# Substitutions in a minibinder against a Dictyoglomus DUF4388 protein

A tryptophan, the bulkiest side chain in the site, sat on a target loop beside a set of strands bearing leucine, phenylalanine, tyrosine and glutamate. This surface belonged to a DUF4388 domain-containing protein from Dictyoglomus, and an 83-residue minibinder faced it with helices 3 and 4. Every structure and binding outcome here came from computation, with nothing measured.

Target sequence (possibly one domain of the protein): MFLEGKLEALDFITLISFLTYSNKTGILEISINHNEGLIFIYNGEVYNVYYNKRWGKDALFEIVLYEYIDFCFIEGNYKVERKIWDRSEKIILELLKDYDERKALELCSVNV

Starting binder: DDEYLDAAERVIDDPDRLDAFIKDMAERADKEELMRLKRRGKKKFRELVAAIARAEDPDEAAAEFIDRVDDFISRLSRLIDAQ

This is the structural model for those sequences.
């Protein structure tokens, strides 16, 4: 499967959910502003992430702080070290919760 | 294509030389050539990150090289966007 585009953060989290549910194996290559990142997926499980000199879960949560994310999914088994041990379903729920909390705070902070 | 990436690797450690290389590329390469070079840089980025993640004894020089390849790709992206 070949898939690429640019997505708002919520839609990007939905893309991760789709790749997880579809049991895909590969790398979700991302580009944000001036940095490259990689999300490693094996059999629908996000098991490691690299972005901006950070690894694992922390890198993943940093990626979704950005408003728009360019991506390309590349199939293949890269067999890298696992650094995320949570189930991907739990990770996705945490990403969605974090997104909602940020949006709620942004609405409260805007002086319009 | 391989020649450009090899040349970039030789200068990527020196920001001033890399800047000169990028400016030369901006003058001589069209958008399609810059995009091809960017794709090659992204492939290198994936290979380096994966290699570090698999390394039994990670090499800090390889980690620094990843950062420099990331910067190279970023600069190519800015050139492409400027066209």
């Amino acid at each position: 499967m070949f898939l690429e585009g640019k997505l708002e953060a919520l839609d990007f989290i939905t893309l991760i959910s789709f790749l997880t549910y579809s049991n895909k194996t590969g790398i979700l290559e991302i580009s944000i502003n001036h940095n490259e990142g990689l999300i490693f997926i094996y059999n629908g499980e996000v098991y490691n992430v690299y972005y901006n000199k950070r690894w694992g879960k922390d890198a993943l949560f940093e990626i979704v702080l950005y408003e728009y994310i360019d991506f390309c999914f590349i199939e293949g088994n890269y067999k890298v070290e696992r650094k995320i041990w949570d189930r991907s379903e739990k990770i996705i729920l945490e990403l969605l919760k974090d997104y909602d909390e940020r949006k709620a705070l942004e609405l409260c902070s805007v002086n319009v | 294509d391989d020649e450009y990436l090899d040349a970039a690797e030789r200068v990527i450690d020196d920001p001033d030389r890399l800047d000169a290389f990028i400016k030369d590329m901006a003058e001589r390469a069209d958008k399609e050539e810059l995009m091809r070079l960017k794709r090659r840089g992204k492939k290198k980025f994936r290979e380096l990150v994966a290699a570090i993640a698999r390394a039994e004894d990670p090499d800090e020089a390889a980690a620094e090289f990843i950062d420099r390849v990331d910067d190279f790709i970023s600069r190519l992206s800015r050139l492409i966007d400027a066209q």

Each mutant was built on and compared with the reference, meaning the best design up to that point. Substitutions always refer to the binder.

## E3A+R46K

E3A+R46K was predicted to bind far more weakly than the reference, here the starting design. Binder Arg46, on helix 3, had formed a salt bridge with target Glu29 and lain against Leu38 and Ile74, while binder Glu3 was in a loop with no lasting contact. Lysine keeps the charge, but this mutant could not be placed reliably, so the cause remained unclear.

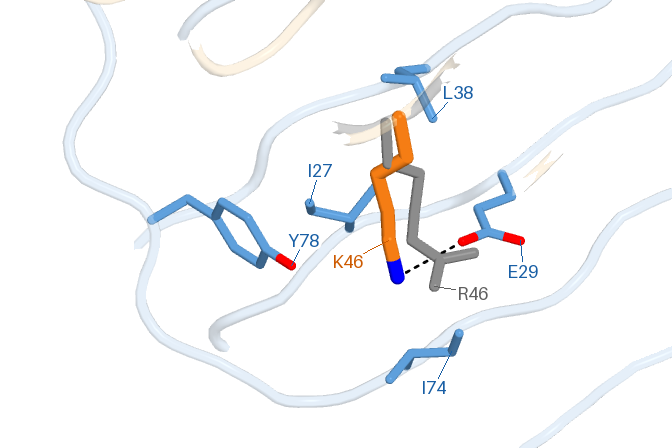
R46K near target Ile27, Glu29, Leu38, Ile74 and Tyr78, with the old side chain gray, the new one orange and target residues blue, as in all close-ups. In every panel, a dashed line is a polar contact in that particular model; some don't hold up in repeat predictions, and the text doesn't count them.

## R54S+S74E

The predicted outcome of R54S+S74E was a large loss of target engagement. Binder Arg54 (helix 3) and Ser74 (helix 4) had hydrogen-bonded to the backbone of target Tyr78 and His34, respectively. The substitutions shortened one side chain and put a charge on the other. With no dependable complex to inspect, neither could be singled out.

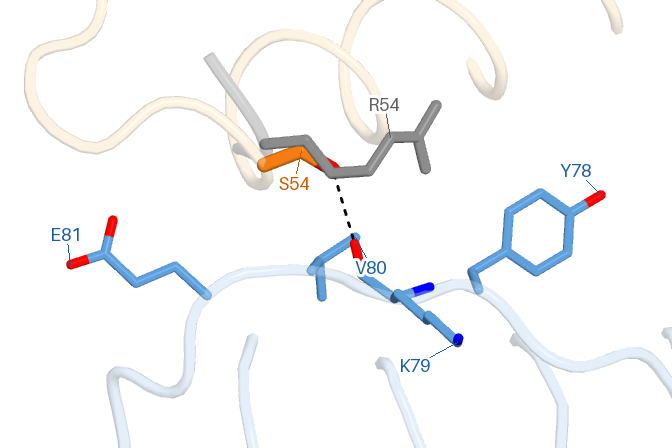
R54S beside target Tyr78, Lys79, Val80 and Glu81.

## V49A+R78K

Modelling suggested that V49A+R78K severely hindered recognition, and it yielded no trustworthy binding mode. Binder Val49, on helix 3, had nestled among target Leu38, Phe40, Tyr50 and Trp55, while binder Arg78, on helix 4, touched target His34. Alanine may have left that hydrophobic patch underfilled, although its effect was not isolated.

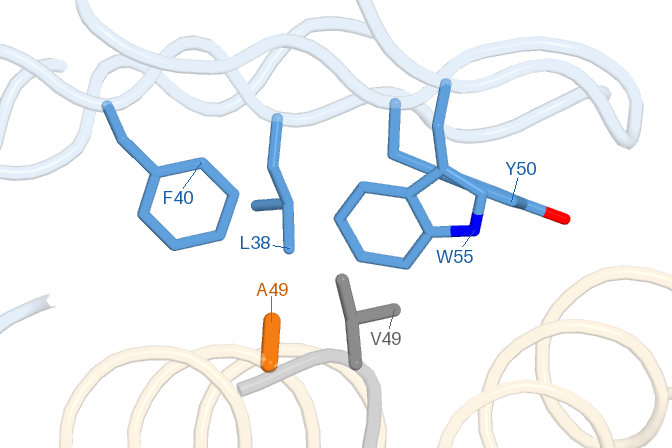
V49A with target Leu38, Phe40, Tyr50 and Trp55.

## A50G+D67M

A50G+D67M was classed as reducing predicted affinity. Binder Asp67, on helix 4, had made a hydrogen bond to target Tyr50 and a salt bridge to Lys53. Methionine could make neither and rested on target Tyr50 and Trp55. On helix 3, Ala50 had grazed target Tyr78 and Val80, whereas glycine grazed Ile74. The whole binder shifted, pulling its Phe45 off target Gly37 and Tyr50, and the contacts gained elsewhere apparently did not compensate.

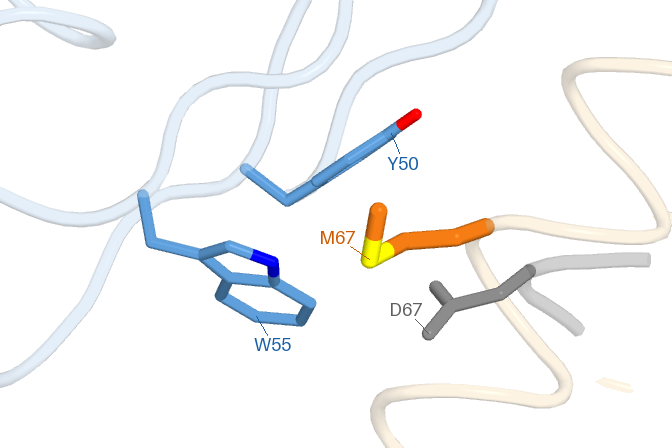
D67M near target Tyr50 and Trp55, with the old binder superimposed on the new pose.

## K42S+A50D

K42S+A50D was expected to bind much more weakly than the reference. Binder Lys42, on helix 3, had paired with target Glu29 and Glu36, which serine's short, neutral side chain could not replicate. Asp50 also brought a charge toward target Tyr78 and Val80. Either might have been costly, but the mutant's placement was too uncertain to tell.

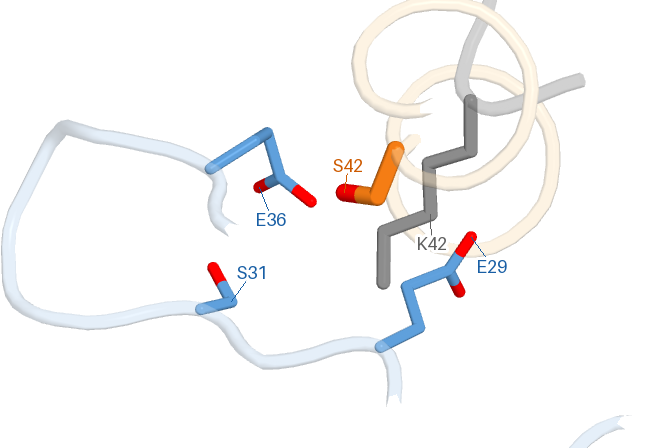
K42S near target Glu29, Ser31 and Glu36, with the mutant superimposed on the earlier design's pose.

## A50I+S77G

For A50I+S77G, the computed outcome was a large improvement. Where binder Ala50 had only brushed target Tyr78 and Val80, isoleucine settled against both and reached Phe40, plausibly filling spare hydrophobic space. On helix 4, Ser77 had lacked a stable contact, and glycine just skimmed target His34.

Elsewhere, binder Arg46 reached target Ile27, and binder Arg54 and Asp81 gained hydrogen bonds to the target's Lys79 backbone and His34, respectively. Binder Lys42 lost its salt bridge to target Glu36, and Ser74 lost its hydrogen bond. Ile50 offered the clearer explanation, but the gain belonged to the pair, and both were carried into the new reference.

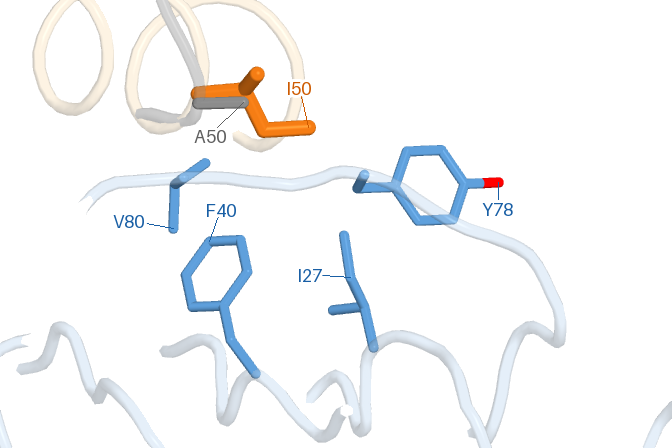
A50I among target Ile27, Phe40, Tyr78 and Val80.

## A53M+S74P

The model indicated that A53M+S74P badly impaired recognition. Binder Ala53, on helix 3, had sat against target Trp55 and Val80. Methionine added target Asn48 and a backbone hydrogen bond with Glu81, while Pro74 extended serine's His34 contact to target Asn35. However, binder Ile50 left target Val80, and binder Asp67 lost its salt bridge. Methionine may have crowded the interface, and proline may have strained helix 4.

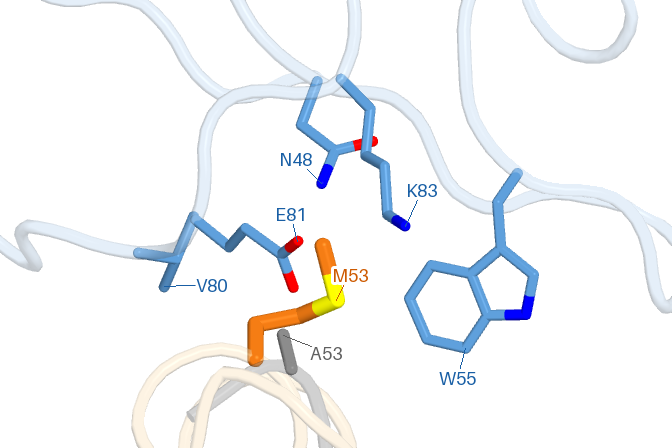
A53M with target Asn48, Trp55, Val80, Glu81 and Lys83.

## R46Y+A53H

R46Y+A53H fell into the strongly affinity-reducing class of predictions, with no credible complex. Tyrosine lacked the charge that had paired binder Arg46 with target Glu29. Histidine put a ring where binder Ala53 already met target Trp55 and Val80. Lost charge pairing and crowding were both plausible causes.

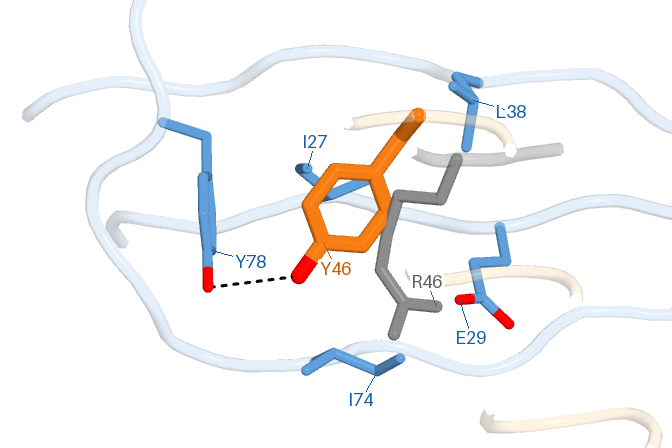
R46Y near target Ile27, Glu29, Leu38, Ile74 and Tyr78.

## F45L+A53M

Weaker binding than the reference was predicted for F45L+A53M. Binder Phe45, on helix 3, had spanned target Glu36, Gly37, Leu38 and Tyr50, and the smaller leucine retained only Glu36. Met53 spread beyond alanine's contacts to target Phe40, Asn48, Val49 and Tyr50, yet binder Arg54, Asp67 and Asp70 lost polar interactions. A wider footprint at position 53 did not make this pair favorable.

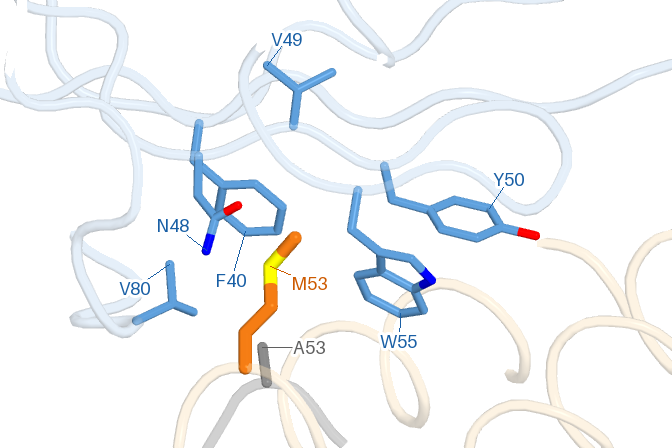
A53M against target Phe40, Asn48, Val49, Tyr50, Trp55 and Val80.

## V49L+R78T

The modelled effect of V49L+R78T on engagement was a large loss. Leu49 kept valine's contacts with target Leu38, Tyr50 and Trp55 but missed Phe40, and neighboring binder Ile50 lost target Val80. Thr78, like the arginine, only grazed target His34. Together with V49A, this suggested a patch suited to valine's size and shape, though both mutants also altered position 78.

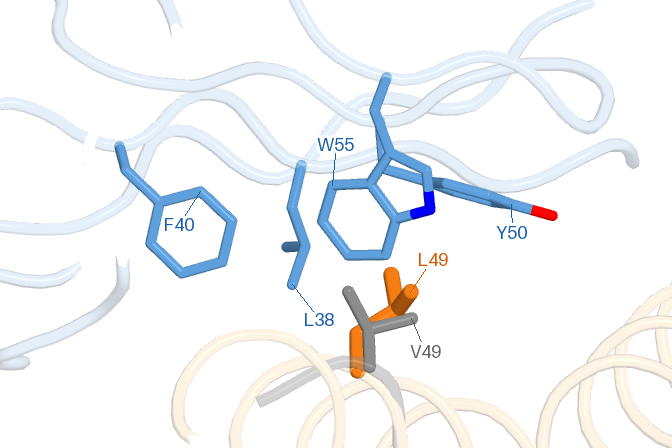
V49L with target Leu38, Phe40, Tyr50 and Trp55.

## A53F+G77A

The model suggested that A53F+G77A greatly hindered recognition, and it found no reliable placement. Both substitutions added bulk: phenylalanine where binder Ala53 met target Trp55 and Val80, and a methyl group where binder Gly77 skimmed target His34. Crowding at either spot was possible.

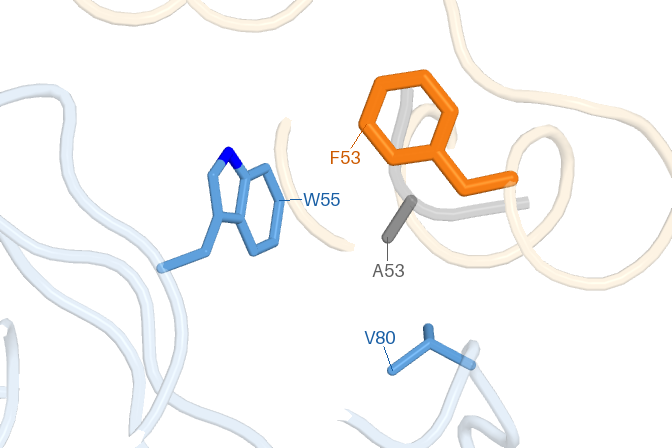
A53F near target Trp55 and Val80, with the mutant overlaid on the earlier design's pose.

## K38Y+I52V

K38Y+I52V was classified as neutral for predicted affinity and was not kept. Both helix 3 positions preserved their roles: Tyr38 hydrogen-bonded to target His34 as lysine had, and Val52 touched target Trp55 as isoleucine had. Small gains and losses elsewhere may have balanced out.

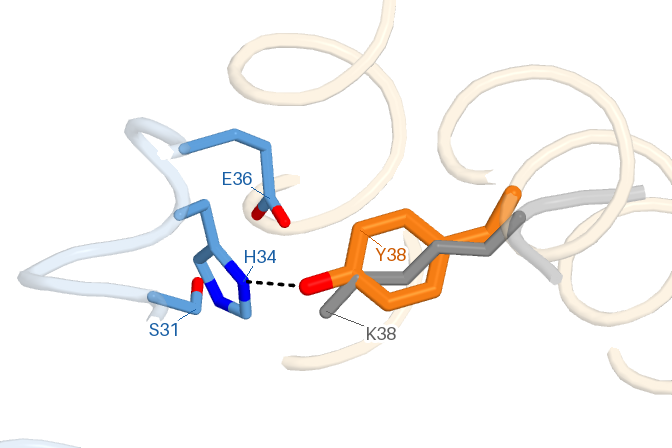
K38Y near target Ser31, His34 and Glu36.

## A53G+D70Q

A53G+D70Q was predicted to bind more strongly than the reference. Gly53 gave up alanine's contacts with target Trp55 and Val80 but formed a backbone hydrogen bond with target Glu81. On helix 4, Asp70 had hydrogen-bonded to target Asn35 and the Glu36 backbone. The longer, neutral glutamine bonded to the backbone of both His34 and Glu36 while lying along Asn35 and Glu36.

Binder Lys42 regained its salt bridge to target Glu36, and binder Ser74 its hydrogen bond, although binder Phe45 left target Gly37 and Leu38. Less bulk at 53 and less negative charge near target Glu36 could both have helped. This mutant became the reference.

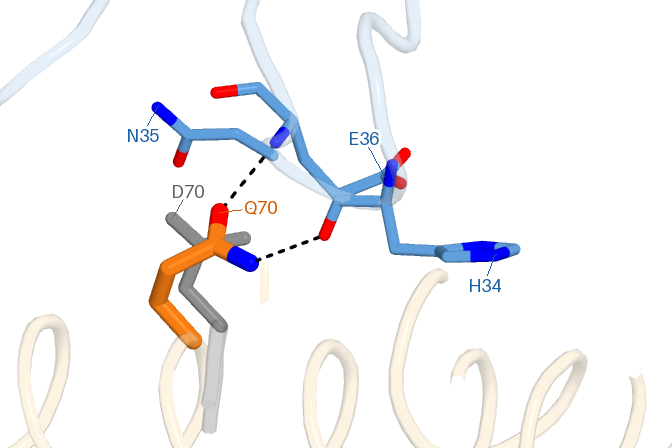
D70Q beside target His34, Asn35 and Glu36.

## R46K+S74I

The computed outcome of R46K+S74I was essentially no change, so the reference stayed. Binder Lys46 held the salt bridge to target Glu29 and the Leu38 contact, while losing Ile27 and Ile74. On helix 4, isoleucine traded serine's hydrogen bond for contact with target His34 and Asn35. Lysine was tolerated here, so the E3A+R46K result did not reflect a general need for arginine.

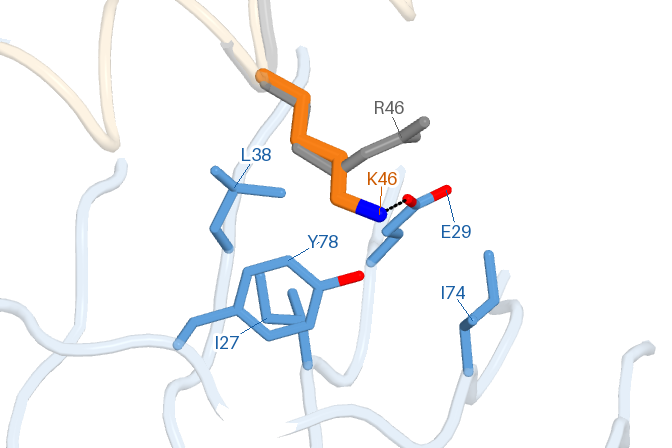
R46K with target Ile27, Glu29, Leu38, Ile74 and Tyr78.

## Q70N+Q83H

Modelling suggested that Q70N+Q83H hindered recognition. Binder Asn70 hydrogen-bonded to target Asn35 and the Glu36 backbone, much as aspartate had, but lost glutamine's bond to the His34 backbone. Binder position 83, in the terminal loop, made no persistent contact before or after. The shorter reach at 70 was therefore the likelier cause.

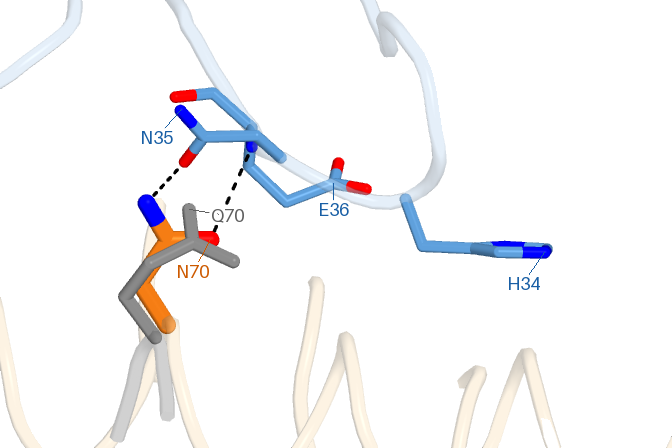
Q70N beside target His34, Asn35 and Glu36.

## I52F+G53R

I52F+G53R was classed as lowering predicted affinity. Binder Phe52 leaned on target Trp55, which isoleucine had only brushed. Arg53 contacted target Trp55 and Val80 and made a salt bridge with Glu81, but it lost glycine's backbone hydrogen bond and approached the like charge of target Lys83. Binder Val49 also lost target Phe40. Repulsion and crowding may have outweighed the new ion pair.

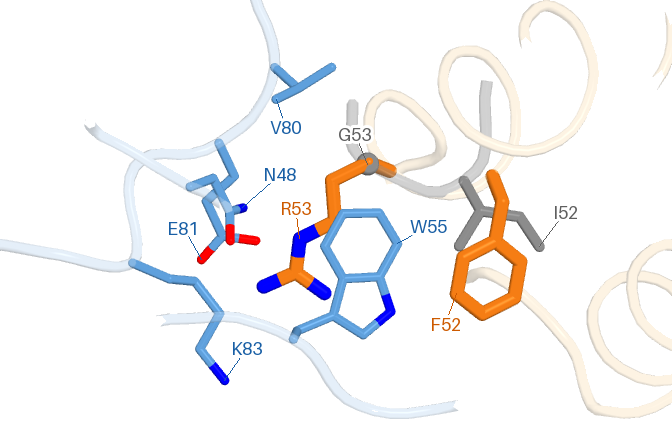
G53R and I52F near target Asn48, Trp55, Val80, Glu81 and Lys83.

## R46K+R54Q

R46K+R54Q was expected to bind on par with the reference and was not adopted. Binder Lys46 again kept target Glu29 and Leu38 while giving up Ile27 and Ile74. Binder Gln54 stayed against target Val80 but dropped arginine's hydrogen bond to the Lys79 backbone, which seemed dispensable in this setting.

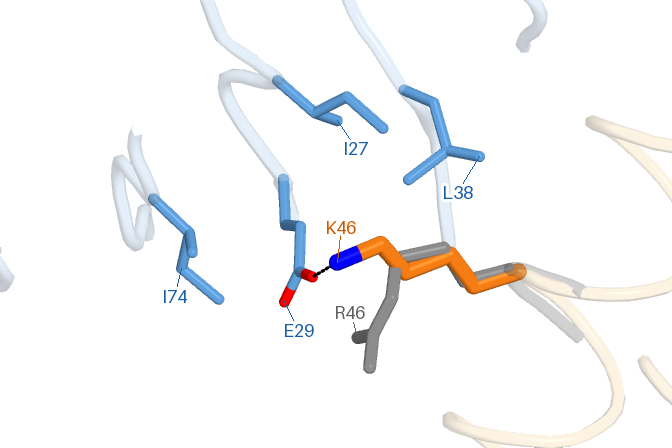
R46K with target Ile27, Glu29, Leu38 and Ile74.

## Q70E+R78K

The predicted result of Q70E+R78K was a loss of engagement. Binder Glu70 abandoned glutamine's backbone hydrogen bonds to target His34 and Glu36 and bonded to Tyr50 instead. Glutamate has similar reach but lacks the amide donor, and it may have been repelled by target Glu36. Binder Ser74 also lost its hydrogen bond, while Lys78, like arginine, hardly met target His34.

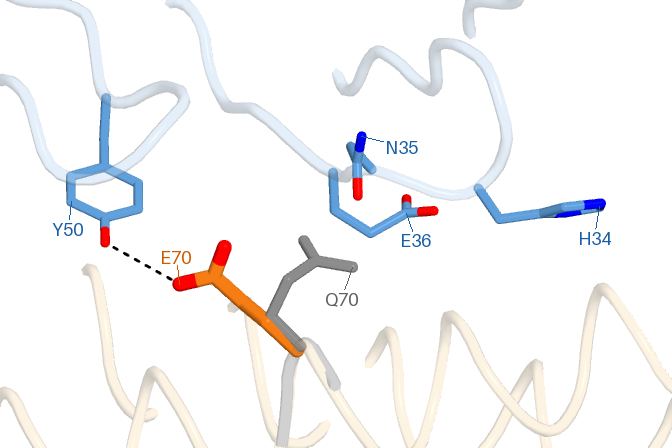
Q70E with target His34, Asn35, Glu36 and Tyr50.

## The A50I+A53G+D70Q+S77G design

The best design overall carried A50I+A53G+D70Q+S77G. It was predicted to bind far better than the start, with a confidently modelled interface.

Final binder: DDEYLDAAERVIDDPDRLDAFIKDMAERADKEELMRLKRRGKKKFRELVIAIGRAEDPDEAAAEFIDRVQDFISRLGRLIDAQ

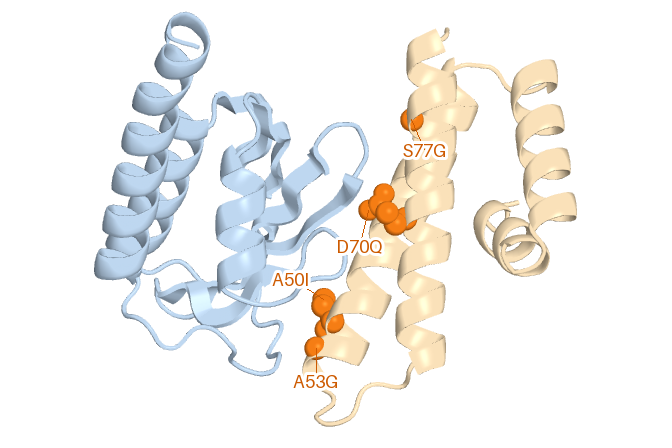
The whole final complex, with the target pale blue, the binder pale orange and side chains that differ from the start as orange spheres.

## What the predictions favored against this target

Since substitutions came in pairs, these preferences were inferences. On helix 3, the predictions favored well-fitted hydrophobic side chains: Val49 against target Leu38, Phe40, Tyr50 and Trp55, Ile50 against target Ile27, Phe40 and Tyr78, and aromatic Phe45 against target Glu36 and Tyr50. They also favored positive charges at binder 42 and 46, facing target Glu36 and Glu29. Lysine could stand in at 46 in the improved design. Position 53 did best small, with glycine bonding through its backbone to target Glu81.

On helix 4, the predictions favored a long, neutral amide at 70 to reach the backbone of target His34 and Glu36. Gly77 and Asp81 made further hydrogen bonds to that histidine, and binder Ile66 and Asp67 met target Tyr50 and Lys53. Binder positions 38, 52, 54 and 74 each tolerated some variation.

The changes to avoid, all seen in mutants predicted to bind more weakly, were bulk at 53, alanine or leucine at 49, leucine at 45, glycine or aspartate at 50, loss of charge at 42, 46 or 67, a shorter or acidic side chain at 70, and proline or glutamate at 74.